Designing a minibinder against a bacterial HPt domain

The target is a bacterial protein containing an HPt (histidine phosphotransfer) domain, a helical module that relays phosphoryl groups in signalling.

Target sequence: MVDFNEILSNLRNEYIQQVGKDISLLISRLKEGSFDEPDLRNIAHKIRGSAGTYGIPELSELAAKAEDELKKEKPSGELLKQIGEEMEKLYDKLKIGDKK

Starting binder, 82 residues in three helices: SIREEVERLGRKIARMFAELRALVIELGDEELLRQYDEKKAYYSKWFEEIKDWPYASIADVYRIAIHILEKYIRAVREELAQ

Structure prediction before any mutation:
């Protein structure tokens, strides 16, 4: 039986190959508290959409939190750093989980 | 040009959604058709939200979508072949 959500749950390595540079860049900038890059919000939106499509809801939710904060007139650098650290922990687990 | 590449990728995506829909209908699986409708709506919203992005960034998103659609189409074709 075909289930589109199930098909994508096991494609983690392909996802990392497709968007890994953007994930790493977003994590790095968030941990630095840097939010004045004009395309960083778009990178967060891309990760939110692609992670949701690949069935990685926790990553999609973190990217959405980052995007929402980056939309603010005065983003909180402390909150962005926290989101970046959480995203890094999740991303590291995703890479390690694929090796098991 | 990168604008022409985005237009080409967008047309390819439209053809792939049409092909996938026809395959899903051929299977006769009403739950899978419901999943197709949800995925189509999700992609459409995602693409609308990036319309003002630089063309290179839109192309990157379109390439991800194409990669995923190839997996959906392959899986449904394999099911039909059983």
């Amino acid at each position: 039986m075909v289930d589109f959500n199930e098909i994508l749950s096991n494609l983690r390595n392909e996802y990392i190959q497709q968007v890994g540079k953007d994930i790493s860049l977003l994590i790095s900038r968030l941990k630095e508290g840097s939010f004045d890059e004009p395309d960083l919000r778009n990178i967060a939106h891309k990760i939110r959409g692609s992670a949701g499509t690949y069935g990685i809801p926790e990553l999609s939710e973190l990217a959405a939190k980052a995007e929402d904060e980056l939309k603010k007139e005065k983003p909180s650098g402390e909150l962005l750093k926290q989101i970046g650290e959480e995203m890094e922990k999740l991303y590291d687990k995703l890479k390690i989980g694929d090796k098991k | 040009s990168i604008r022409e590449e985005v237009e080409r990728l967008g047309r390819k995506i439209a053809r792939m959604f049409a092909e996938l829909r026809a395959l899903v209908i051929e299977l006769g699986d009403e739950e899978l058709l419901r999943q197709y409708d949800e995925k189509k709506a999700y992609y459409s919203k995602w693409f609308e939200e990036i319309k003002d992005w630089p063309y290179a960034s839109i192309a990157d998103v379109y390439r991800i979508a194409i990669h995923i659609l190839e997996k959906y189409i392959r899986a449904v074709r394999e099911e039909l072949a059983q």

The site combines the target's N-terminal stretch, from M1 to L11, with a helix-and-loop region from H45 to S60. All structures are models, and all effects on binding are predicted from them rather than measured. Each step makes substitutions in the parent, the best binder so far. The first parent is the starting binder, which the modelling cannot place reliably on the target.

With Q35F/I68V/A75V, the predicted affinity falls. Binder helix 2 trades a polar amide for an aromatic ring, while helix 3 loses a methyl group at 68 and gains bulk at 75. Neither design docks convincingly, so there are no contacts to explain the drop.

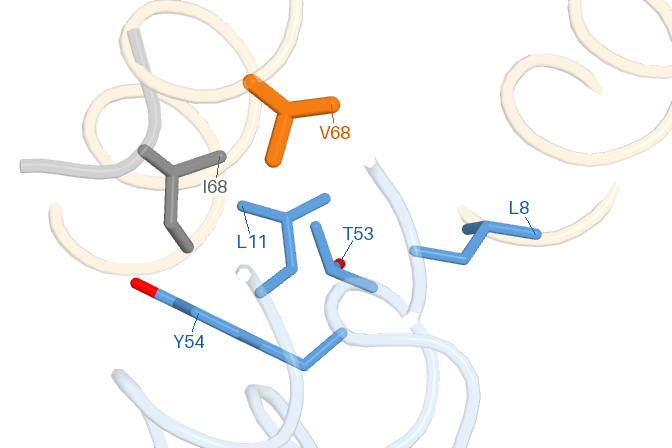
I68V near target L8, L11, T53 and Y54, with the old side chain in gray, the new one in orange and target residues in blue. The close-ups each come from a single predicted structure, whose polar contacts are dashed; a bond that most other predictions lack is treated as absent in the text.

V24F/W53Y/E79M likely makes a poorer binder than the parent. It enlarges a helix 1 side chain, shrinks a loop aromatic and removes a charge from helix 3. The placement stays uncertain, and the cause is unclear.

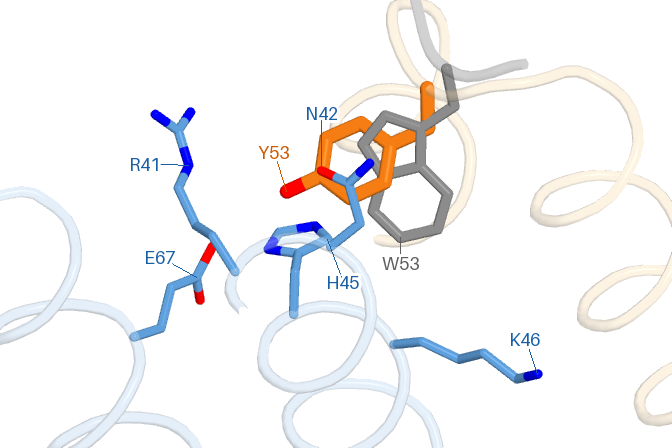
W53Y with target R41, N42, H45, K46 and E67.

Were the binder to take on W46D, the expected result would be a loss of binding. A short carboxylate replaces a large indole on helix 2, again without a dependable binding mode to interpret. The starting binder remains the parent.

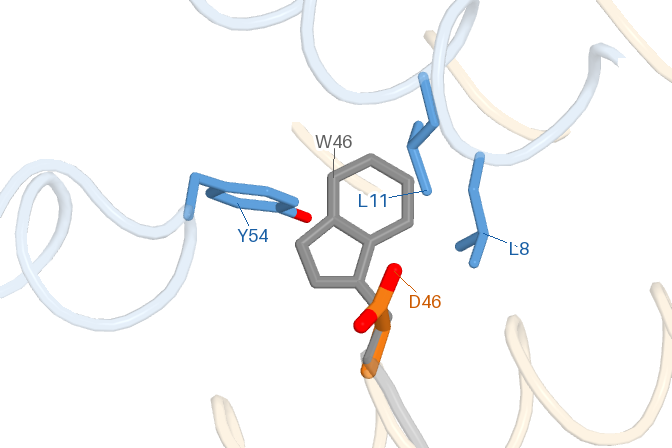
W46D with target L8, L11 and Y54, the old binder overlaid on the new pose.

With F17W/L32F/W46R, the predicted affinity rises sharply, and a well-defined complex appears. Binder F32 rests on target V2, while binder R46 lies against target G52 and hydrogen-bonds to S60. Arginine has the reach and the donor groups that aspartate lacks, which may suit this position. Binder W17 makes no lasting contact with the target. The gain cannot be divided among the three substitutions, and all pass into the new parent.

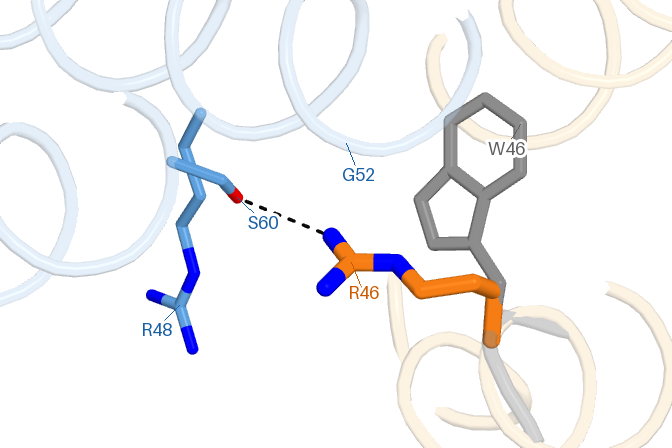
W46R with target R48, G52 and S60, the old binder overlaid on the new pose.

Q35R/Y43F/H67Y is likely a far poorer binder, and the model no longer settles on a placement. In the parent, binder Q35 hydrogen-bonds to target D3 and the F4 backbone, binder Y43 bonds to the backbone of target T53, and binder H67 only grazes target L11 and Y54. Phenylalanine lacks tyrosine's hydroxyl, and arginine cannot stand in for glutamine as an acceptor, so disrupted hydrogen bonding on helix 2 is a plausible cause.

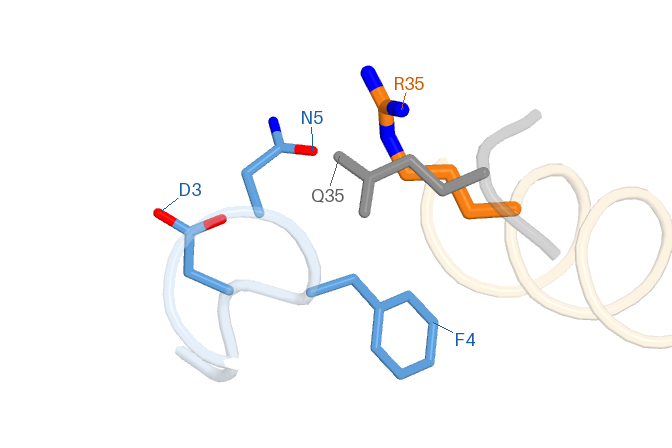
Q35R with target D3, F4 and N5.

Taking on Y36P/R46Q/E79K would leave predicted binding about the same. Binder Q46 gives up target G52 and S60 but hydrogen-bonds to T53 and the G49 backbone. Binder P36 sits against target F4, which tyrosine only brushed, and position 79 keeps its contact with target V2 despite the reversed charge. Elsewhere binder V76 gains a contact, while V24 and V61 each lose one. These exchanges may cancel out, and the parent is kept.

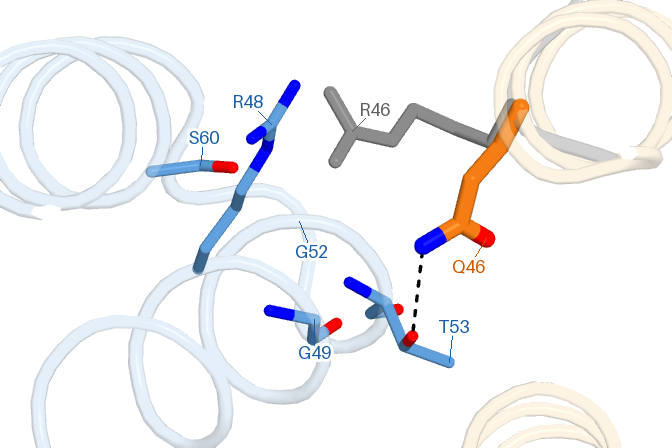
R46Q with target R48, G49, G52, T53 and S60.

With V24D/V61L/I68E, the computed affinity falls steeply and no reliable complex remains. In the parent, binder V24 touches target F4, binder V61 covers target G49 and T53, and binder I68 nestles among target L8, L11, T53 and Y54. Burying carboxylates against these largely nonpolar surfaces is probably costly, although the longer leucine at 61 may contribute too.

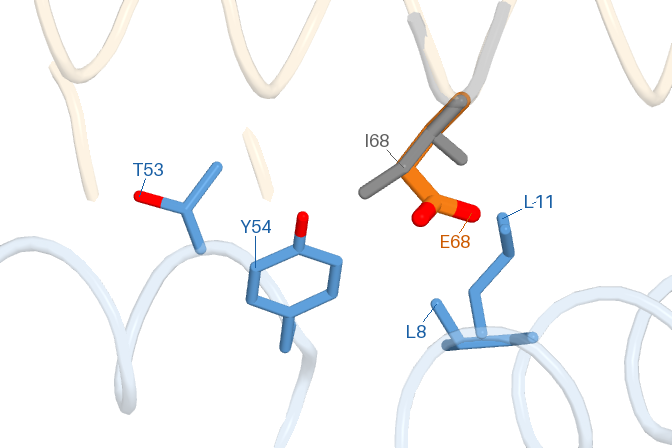
I68E with target L8, L11, T53 and Y54, the variant overlaid on the earlier design's pose.

Y72W is likely a better binder than the parent. The tyrosine on helix 3 already lies against target F4 and I7. Tryptophan keeps both, extends to L8 and adds a hydrogen bond to the F4 backbone. The broader ring and its NH donor appear to fit this hydrophobic patch well. As the only substitution, it accounts for the gain, and it is carried forward.

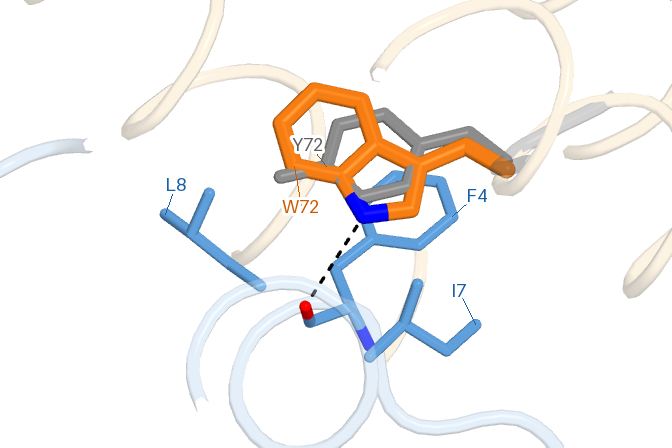
Y72W with target F4, I7 and L8.

Were the binder to take on V24Y, a loss of binding would be expected. Valine sits snugly on target F4, whereas the larger tyrosine only skims V2 and F4. Binder W72 also loses its backbone hydrogen bond and its contact with target L8, and binder V76 comes away from target F4. The ring seems to crowd the residues gathered around that phenylalanine.

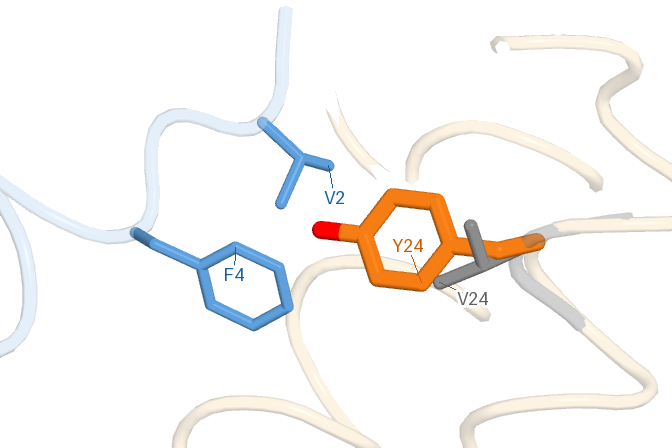
V24Y with target V2 and F4.

With Y42E, the predicted affinity drops. The tyrosine on helix 2 hydrogen-bonds to the backbone of target G52 and lies over G55, while glutamate makes no persistent contact. Glycines leave the backbone exposed, which probably suits a flat ring with a hydroxyl donor better than a carboxylate.

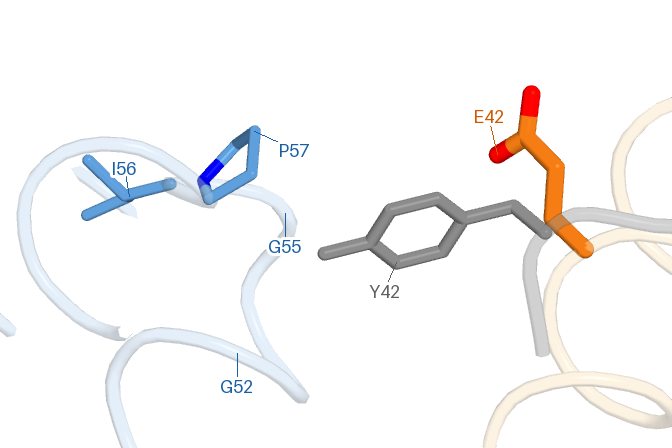
Y42E with target G52, G55, I56 and P57.

K71E is likely on par with the parent. Both side chains touch target L11, presumably through their aliphatic portions, so the sign of the charge seems to matter little here. The parent keeps its lysine.

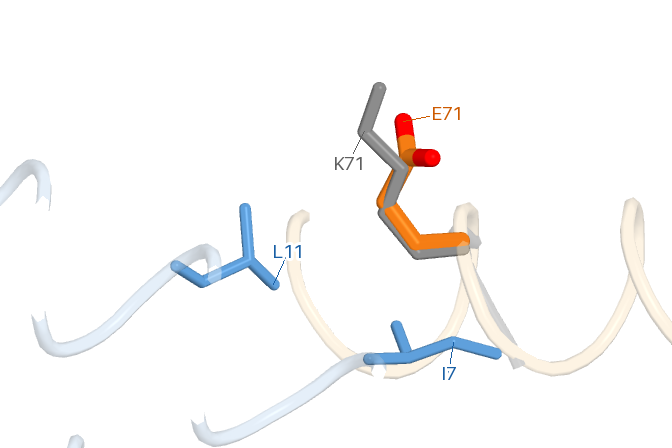
K71E with target I7 and L11.

Adopting F32L/K39Y/A65V would bring no clear change in predicted binding. Binder L32 contacts target V2 and F4 instead of V2 and D3. Binder Y39 retains lysine's hydrogen bond to target N5 and spreads over F4, N5 and L8, while position 65 still only grazes target T53. Binder Q35 and R46 gain hydrogen bonds, but binder Y42 leaves target G55. The added contacts bring no net benefit, and the parent stands.

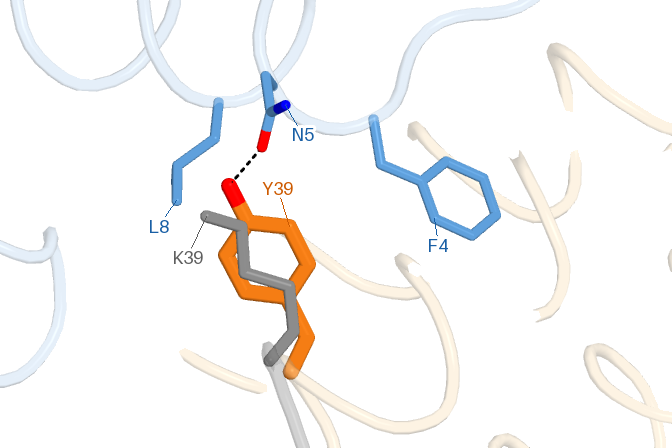
K39Y with target F4, N5 and L8.

With F32L/K39L/A56K, the predicted affinity rises. Binder L32 again meets target V2 and F4, and binder L39 trades the hydrogen bond to target N5 for nonpolar contact with F4. Binder Q35 gains a bond to target D3, binder R46 loses one to the backbone of target R48, and position 56 stays clear of the target. Two leucines enclosing the phenylalanine offer a plausible explanation. However, F32L also appears in the previous, neutral step, and no substitution is tested alone. All three enter the new parent.

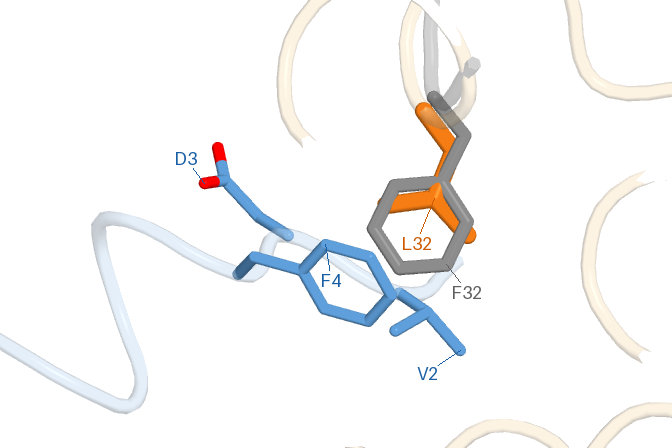
F32L with target V2, D3 and F4.

I64V/I68R/E79D likely makes a far poorer binder, and the binder shifts on the target. Binder V64 loses isoleucine's hold on target S50, T53 and Y54. Binder R68 forms a salt bridge with target E14 but keeps only L11 of isoleucine's partners, and binder D79 moves to target M1 and the V2 backbone. Binder Q35 loses its bond to target D3, and binder Y42 detaches from target G52 and G55. The salt bridge and other new contacts apparently cannot replace the hydrophobic core.

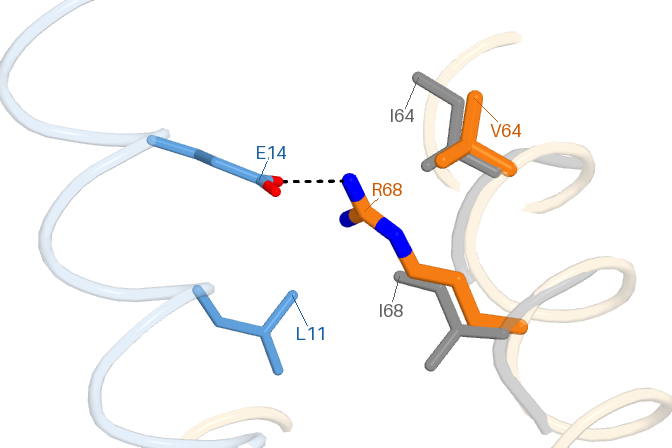
I68R and I64V with target L11 and E14, the old binder overlaid on the new pose.

Were the binder to take on Q35H/I64R/A65L, the model predicts a loss of binding. Binder H35 bonds to target N5 in place of D3 and the F4 backbone. Binder R64 retains isoleucine's partners and adds a hydrogen bond to target Y54, while binder L65 hardly reaches target T53. Binder V76 and E79 gain contacts at the target's N-terminus, but binder V61 loses target T53. Glutamine's missing bonds or a partly buried charge at 64 could be responsible.

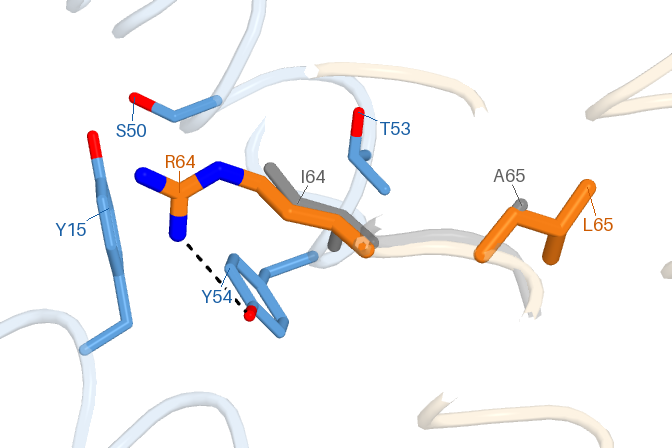
I64R and A65L with target Y15, S50, T53 and Y54.

With L32N/R46Y/V61I, the predicted affinity falls. Binder N32 exchanges nonpolar contact with target V2 and F4 for a hydrogen bond to the V2 backbone, and binder A75 also loses target V2. Binder Y46 leaves target S60 to bond with the G49 backbone and lie on G52 and T53, while binder I61 keeps valine's partners. Poorer coverage of the hydrophobic N-terminus may be the cause, though the substitutions are not separated.

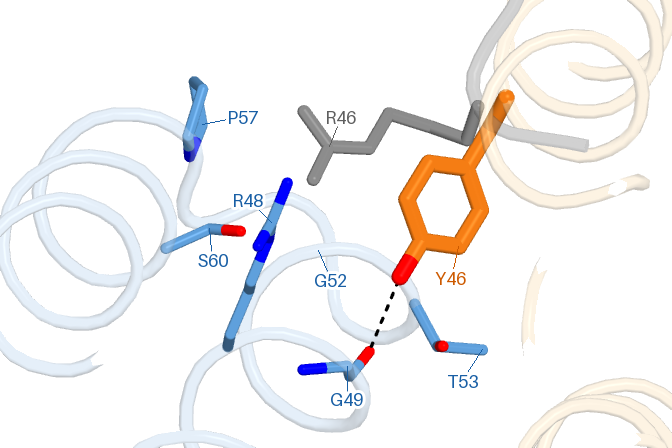
R46Y with target R48, G49, G52, T53, P57 and S60.

The best design is the parent formed by F32L/K39L/A56K. It differs from the start by F17W/K39L/W46R/A56K/Y72W, with position 32 back at leucine. It has a confidently modelled interface and is predicted to bind far better than the starting binder.

Final sequence: SIREEVERLGRKIARMWAELRALVIELGDEELLRQYDELKAYYSKRFEEIKDWPYKSIADVYRIAIHILEKWIRAVREELAQ

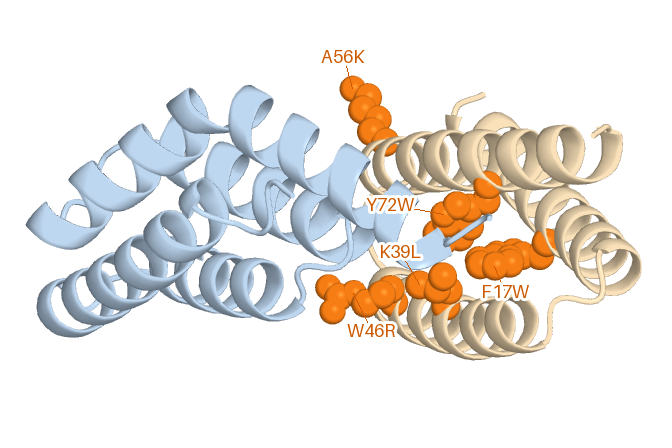
The final complex, with the target in pale blue, the binder in pale orange and side chains that differ from the start as orange spheres.

The predictions favor a binder that covers two neighbouring patches. Around target V2, F4, I7 and L8, they favor compact nonpolar side chains at binder positions 20, 24, 32, 39, 75 and 76, tryptophan at 72, and glutamine at 35 to bond with target D3 and the F4 backbone. Around target G49 to G55, they favor binder V61, I64 and I68, the last also reaching target L8 and L11, with tyrosines at 42 and 43 bonding to exposed backbone. Binder R46 reaches target S60, though glutamine appears tolerable there, and binder W53 and S57 meet target H45. Binder position 71, and possibly 79, accepts either charge.

The single substitutions argue against a bulky ring at binder position 24 and against exchanging binder Y42 for an acid. The combined ones suggest avoiding charges at 24, 64 and 68, a polar residue at 32, and replacement of binder Q35 or Y43. In these models, designs that add a hydrogen bond or salt bridge at the cost of hydrophobic packing fare worse.